Designing a nanobody against a nuclease-related domain

The target is a nuclease-related domain-containing protein from Paenibacillus thiaminolyticus, and the sequence used may be just one domain of it. Its binding site combines helices with neighboring strands and loops.

Target sequence: MEKLCLHDVRVEYEDYVAQLDFVVISNKFTCILETKKLSGNITIDQDGNFVRTLKNRYGKEYKEGIYSPITQNARHIDIIKYVLSKELKINNMPILSLVVMANPKTIINKYRCPEEIEKSIIKYDQIKVTLAKISE

The binder is a 120-residue nanobody, whose loops CDR1, CDR2 and CDR3 rise from a supporting framework.

Starting binder: DVQLVESGGGLVQPGGSLRLSCAASGDLSRFFLVGWYRQAPGKQRELVATISSGGSTFYADSVKGRFTISRDNAKNTVYLQMNSLRPEDTAVYYCNAARLRPYLAFDHYWGQGTLVTVSS

Residues are numbered sequentially along each chain, not by an antibody scheme. All structures and outcomes here are model predictions, and experiments might show something different. Each trial mutates the working design, the best binder so far.

Trial 1. Following R101K + L104G in CDR3, how does the binder's predicted binding compare with that of the starting design?

Result: It is predicted to bind far better, and both mutations are kept. The binder's L104 rests against target S97, I117 and S120. Glycine gives up that packing but hydrogen-bonds through its backbone to target S97 and S120, suggesting that a bare backbone can settle closer to the target's strand. Binder position 101 only grazes the target as either arginine or lysine. The contacts point to glycine, although this trial cannot separate the two mutations.

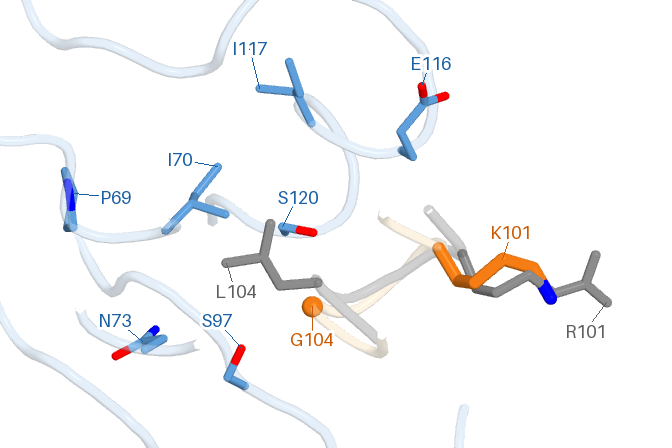
L104G and R101K near target S97, E116, I117 and S120, with old side chains in gray, new ones in orange and target residues in blue. The close-ups each come from a single predicted structure, whose polar contacts are dashed; the text counts only contacts that most of the models share.

Trial 2. Would L100Q + F106V, both in CDR3, be expected to mature affinity?

Result: No, predicted affinity erodes sharply, and the pair is dropped. In the working design, L100 lies against target I70, E116 and I117, while F106 covers target A74 and I77. The variant cannot be placed reliably, so its contacts are unknown. A polar glutamine and a small valine may both cover these largely nonpolar patches poorly.

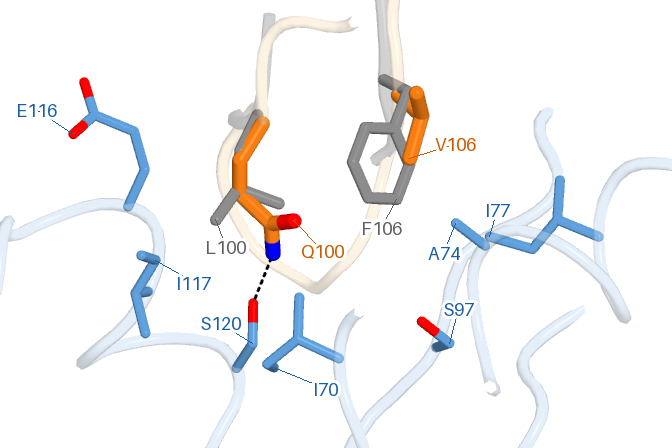
L100Q and F106V with target I70, A74, I77, E116 and I117.

Trial 3. Evaluate F32D in CDR1: is the modelled binder better, worse or equivalent?

Result: A far worse binder in the model, so F32 stays. Its ring sits on target I70 and T71, whereas the aspartate variant has no dependable bound position. A short, charged side chain probably cannot replace that nonpolar contact, and nearby target D47 may repel it.

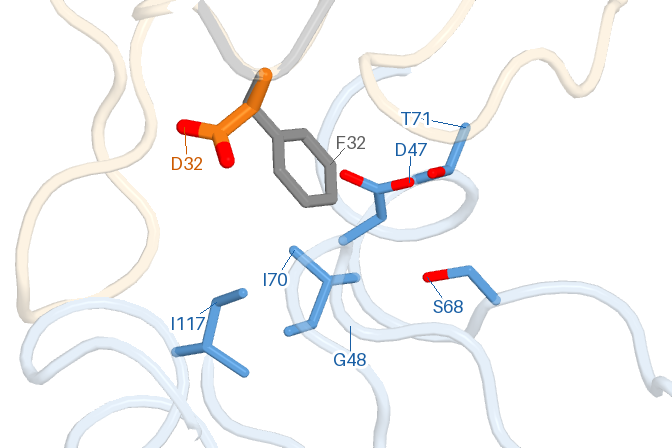
F32D near target D47, I70 and T71, with the variant laid onto the earlier design's pose.

Trial 4. Is the binder predicted to be worse than the working design after S56N + Y103L, in CDR2 and CDR3 respectively?

Result: Yes, it is predicted to bind far worse, and neither mutation is kept. The binder's S56 only brushes target N49, but Y103 spreads across target L98, K119, T130 and I134 while its backbone bonds to that of target S97. The model is unsure where the variant sits. Losing the broad ring is a plausible cause, though asparagine may contribute.

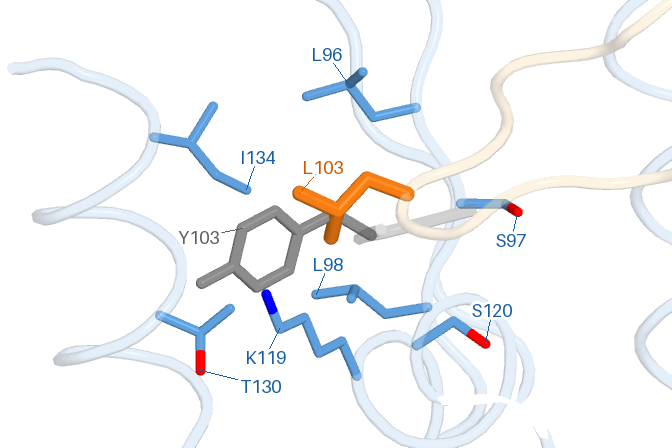
Y103L with target S97, L98, K119, T130 and I134.

Trial 5. What binding outcome is expected from S53R in CDR2, relative to the working design?

Result: Likely improved, and R53 joins the working design. Serine scarcely reaches target D47. Arginine lies against it, forms a salt bridge with it and hydrogen-bonds to the backbone of target Q46. A long, positive side chain seems well matched to this acidic loop, even though the binder's F32 loses contact with target T71.

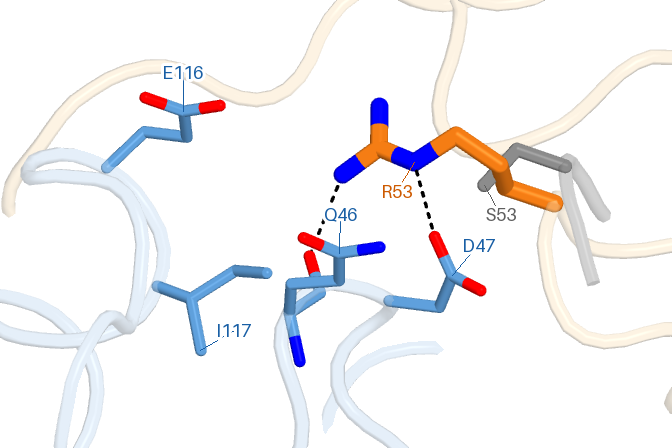
S53R with target Q46 and D47.

Trial 6. Following R53N in CDR2 and G104N + A105Y in CDR3, how does predicted binding compare with the working design's?

Result: It is predicted to be far worse, and all three are discarded. No trustworthy pose emerges. Asparagine at binder position 53 lacks the charge to pair with target D47. The other mutations add bulk where G104 bonds to target S97 and A105 skims target I95 and L96, which could crowd the strand. Any of them might be responsible.

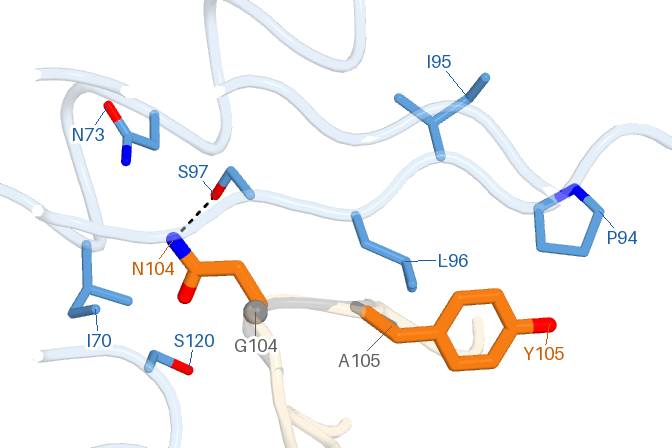
G104N and A105Y with target I95, L96, S97 and S120.

Trial 7. Would F32Y + T57Y + K101Q, one mutation in each loop, be expected to mature affinity?

Result: Yes, predicted affinity matures, and all three carry forward. The binder's Y32 keeps a ring on target I70, also contacts target I117 and gains a hydrogen bond to target S68, which its added hydroxyl may explain. Where T57 hardly met target Y67, binder Y57 bonds to it through the backbone, and binder S56 now rests on it too. Q101 stays peripheral, like the lysine before it. The gain cannot be assigned to one mutation.

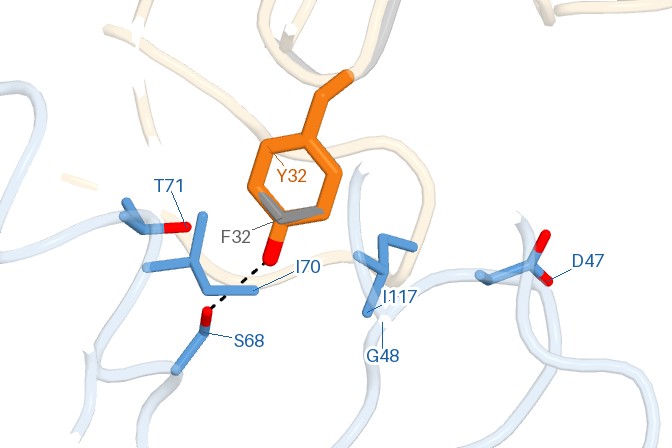
F32Y with target S68, I70 and I117.

Trial 8. Evaluate Y32F + F106L, in CDR1 and CDR3: is the modelled binder better, worse or equivalent?

Result: A far worse binder in the model, so the working design stands. Phenylalanine at binder position 32 still covers target I70 but loses the hydrogen bond to target S68, and binder Y57 loses its bond to target Y67. L106 meets the same target residues as F106, A74 and I77, though perhaps less fully. The missing hydroxyl, the smaller leucine or both could account for the drop.

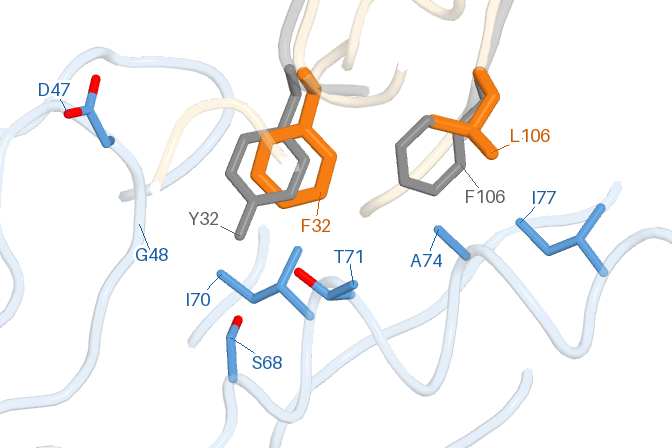
Y32F and F106L with target S68, I70, T71, A74 and I77.

Trial 9. Is the binder predicted to be worse than the working design after T50Q in CDR2?

Result: No, it is predicted to bind about the same, and the mutation is not adopted. Threonine has no consistent contact with the target, and the longer glutamine only just reaches target R75, apparently too lightly to matter.

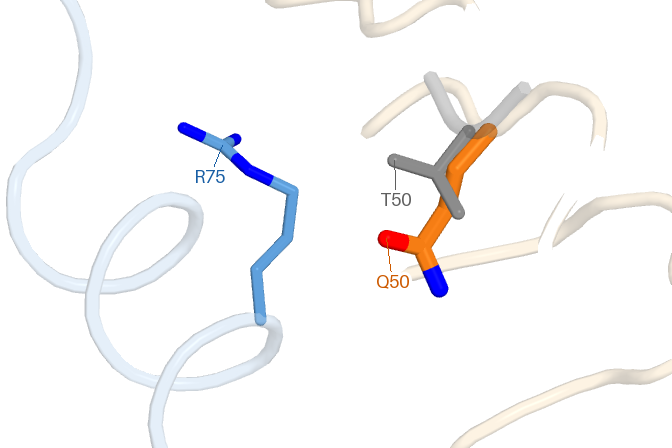
T50Q with target R75.

Trial 10. What binding outcome is expected from T50Q + F58N, both in CDR2?

Result: Likely improved over the working design, and both are kept. The binder's F58 simply leans on target R75. Asparagine retains that contact and adds hydrogen bonds to target Y67 and the backbone of target T71, while binder Y32 and S56 also gain bonds to T71. Q50 only grazes target A74 and R75. Because T50Q alone changes little, F58N is the likely driver, although it may depend on Q50. A small amide seems to suit these polar groups better than a ring.

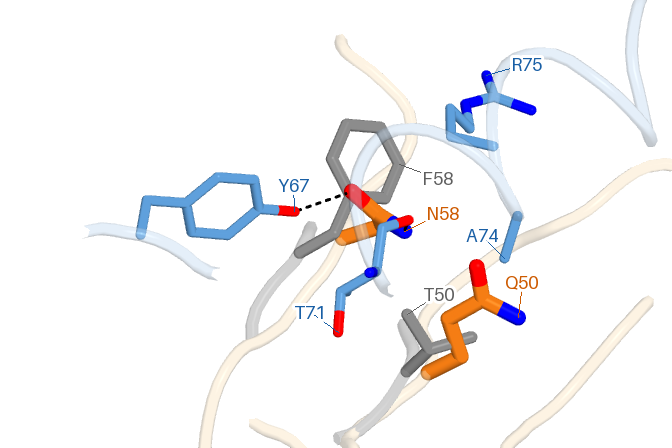
F58N and T50Q with target Y67, T71, A74 and R75.

Trial 11. Following Y32R in CDR1, how does predicted binding compare with the working design's?

Result: It is predicted to be far worse, so Y32 remains. Arginine finds the backbone of target D47 but abandons tyrosine's packing on target I70 and T71 and its bonds to target S68 and T71. Binder R53 and S56 also lose hydrogen bonds. Since aspartate fares badly here too, the position appears to need a ring rather than either charge.

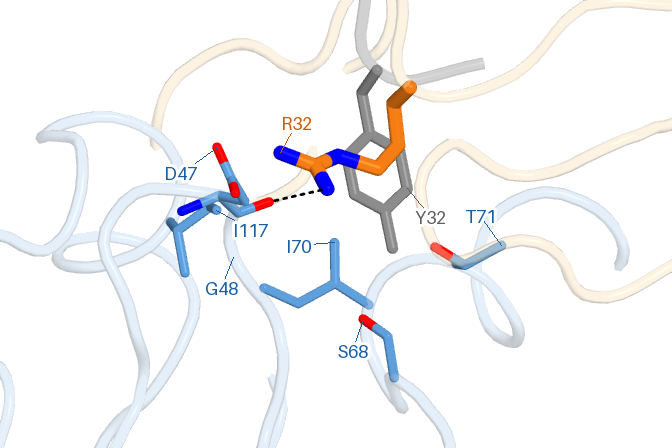
Y32R with target D47, S68, I70 and T71.

Trial 12. Would P102N in CDR3 be expected to mature affinity?

Result: No, predicted affinity stays flat, and P102 is retained. Proline touches target E116 and K119, while asparagine keeps only the K119 contact. Neither proline's rigidity nor its contact with E116 seems essential.

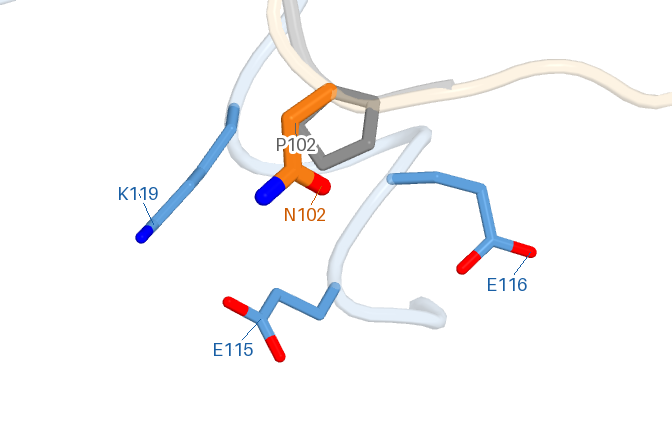
P102N with target E116 and K119.

Trial 13. Evaluate S56Y + L100F, in CDR2 and CDR3: is the modelled binder better, worse or equivalent?

Result: A far worse binder in the model, and both are set aside. Binder Y56 spreads over target I66, Y67, S68 and T71 and bonds to the I66 backbone, but loses serine's hydrogen bond to T71. F100 adds target S120 to leucine's contacts. Elsewhere, binder R53 loses its bond to target Q46. The larger rings touch more of the target, yet either may disturb the surrounding fit.

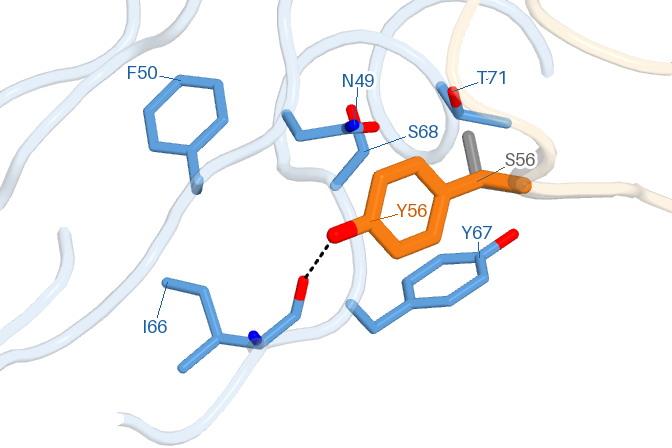
S56Y with target I66, Y67, S68 and T71.

Trial 14. Is the binder predicted to be worse than the working design after G54K + S56G in CDR2?

Result: Yes, it is predicted to bind far worse, and the pair is dropped. Binder G54 only skirts target D47 and N49, whereas lysine presses against both and forms a salt bridge with D47. However, G56 gives up serine's contacts with target Y67 and T71, and binder Y32 and R53 lose bonds to target T71 and Q46, respectively. The new charge pair apparently cannot offset these losses, which either mutation could help cause.

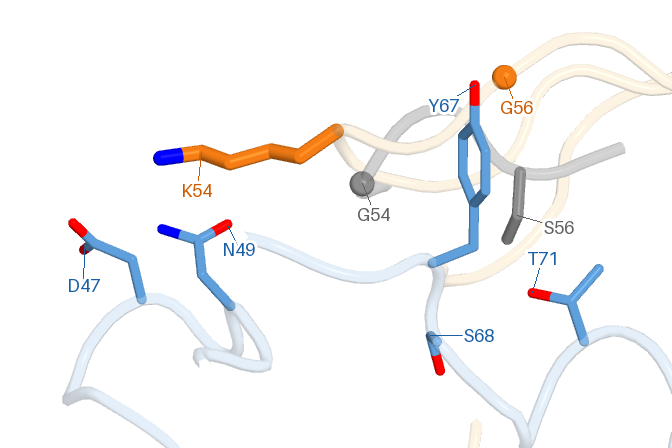
G54K and S56G with target D47, N49, Y67 and T71.

Trial 15. What binding outcome is expected from Y57E in CDR2, relative to the working design?

Result: Likely impaired, so Y57 stays. The backbone bond to target Y67 disappears, and binder Y32 loses hold of target T71, although binder R53 gains a salt bridge with target E116. Glutamate has the same backbone groups as tyrosine, so the effect is probably indirect, perhaps through the loop's shape. The contacts do not settle it.

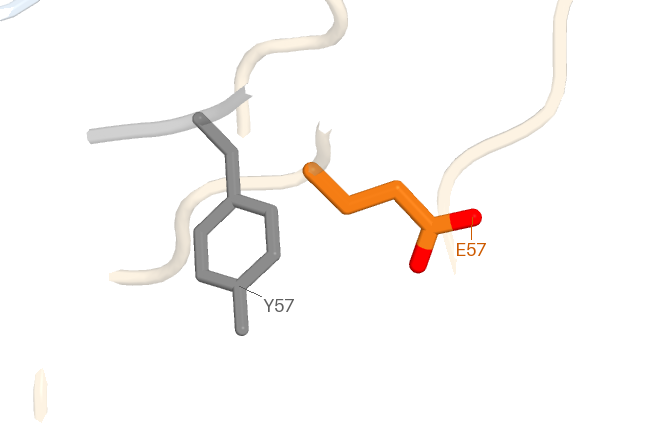
Y57E, with no target residue close enough to be drawn.

Trial 16. Following G104L in CDR3, how does predicted binding compare with the working design's?

Result: It is predicted to be far worse, and glycine stays. Leucine nestles against target I70, N73, S97 and S120 and keeps a backbone bond to S120, but glycine's hydrogen bonds to S97 are lost. This single mutation supports the reading of trial 1: a side chain here seems to hold the loop away from the target's strand.

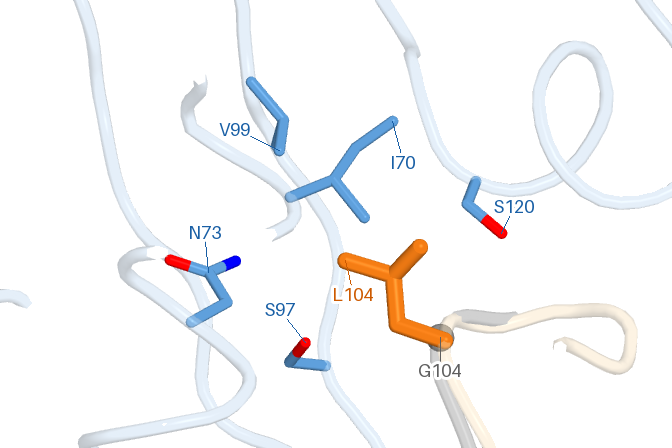
G104L with target I70, N73, S97 and S120.

The best design overall comes from trial 10 and is predicted to bind far better than the start, with a confidently modelled interface. It carries F32Y + T50Q + S53R + T57Y + F58N + R101Q + L104G.

Final binder: DVQLVESGGGLVQPGGSLRLSCAASGDLSRFYLVGWYRQAPGKQRELVAQISRGGSYNYADSVKGRFTISRDNAKNTVYLQMNSLRPEDTAVYYCNAARLQPYGAFDHYWGQGTLVTVSS

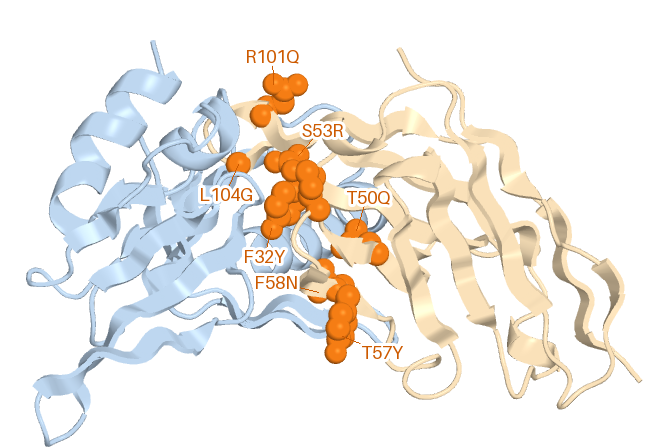
The whole final complex, with the target in pale blue, the binder in pale orange and side chains that differ from the start as orange spheres.

What does this target want from a binder? In CDR3, the predictions favor glycine at 104, letting the backbone pair with target S97. Around it, they favor keeping Y103 over target L98 and I134, L100 on target I70 and I117, and F106 on target A74 and I77, although these three are changed only alongside other mutations.

In CDR1 and CDR2, the predictions favor an aromatic residue at 32 on target I70, preferably tyrosine, and arginine at 53 beside target D47. Small polar side chains, S56 and N58, suit target Y67 and T71, with tyrosine preferred to glutamate at binder position 57. The framework adds modelled contacts that no trial tests, including binder Y37 with target D78. Binder positions 50 and 102 tolerate the polar replacements tried.

The predictions argue against a charge at binder position 32, bulk at 104, and trading established hydrogen bonds for extra packing or another salt bridge.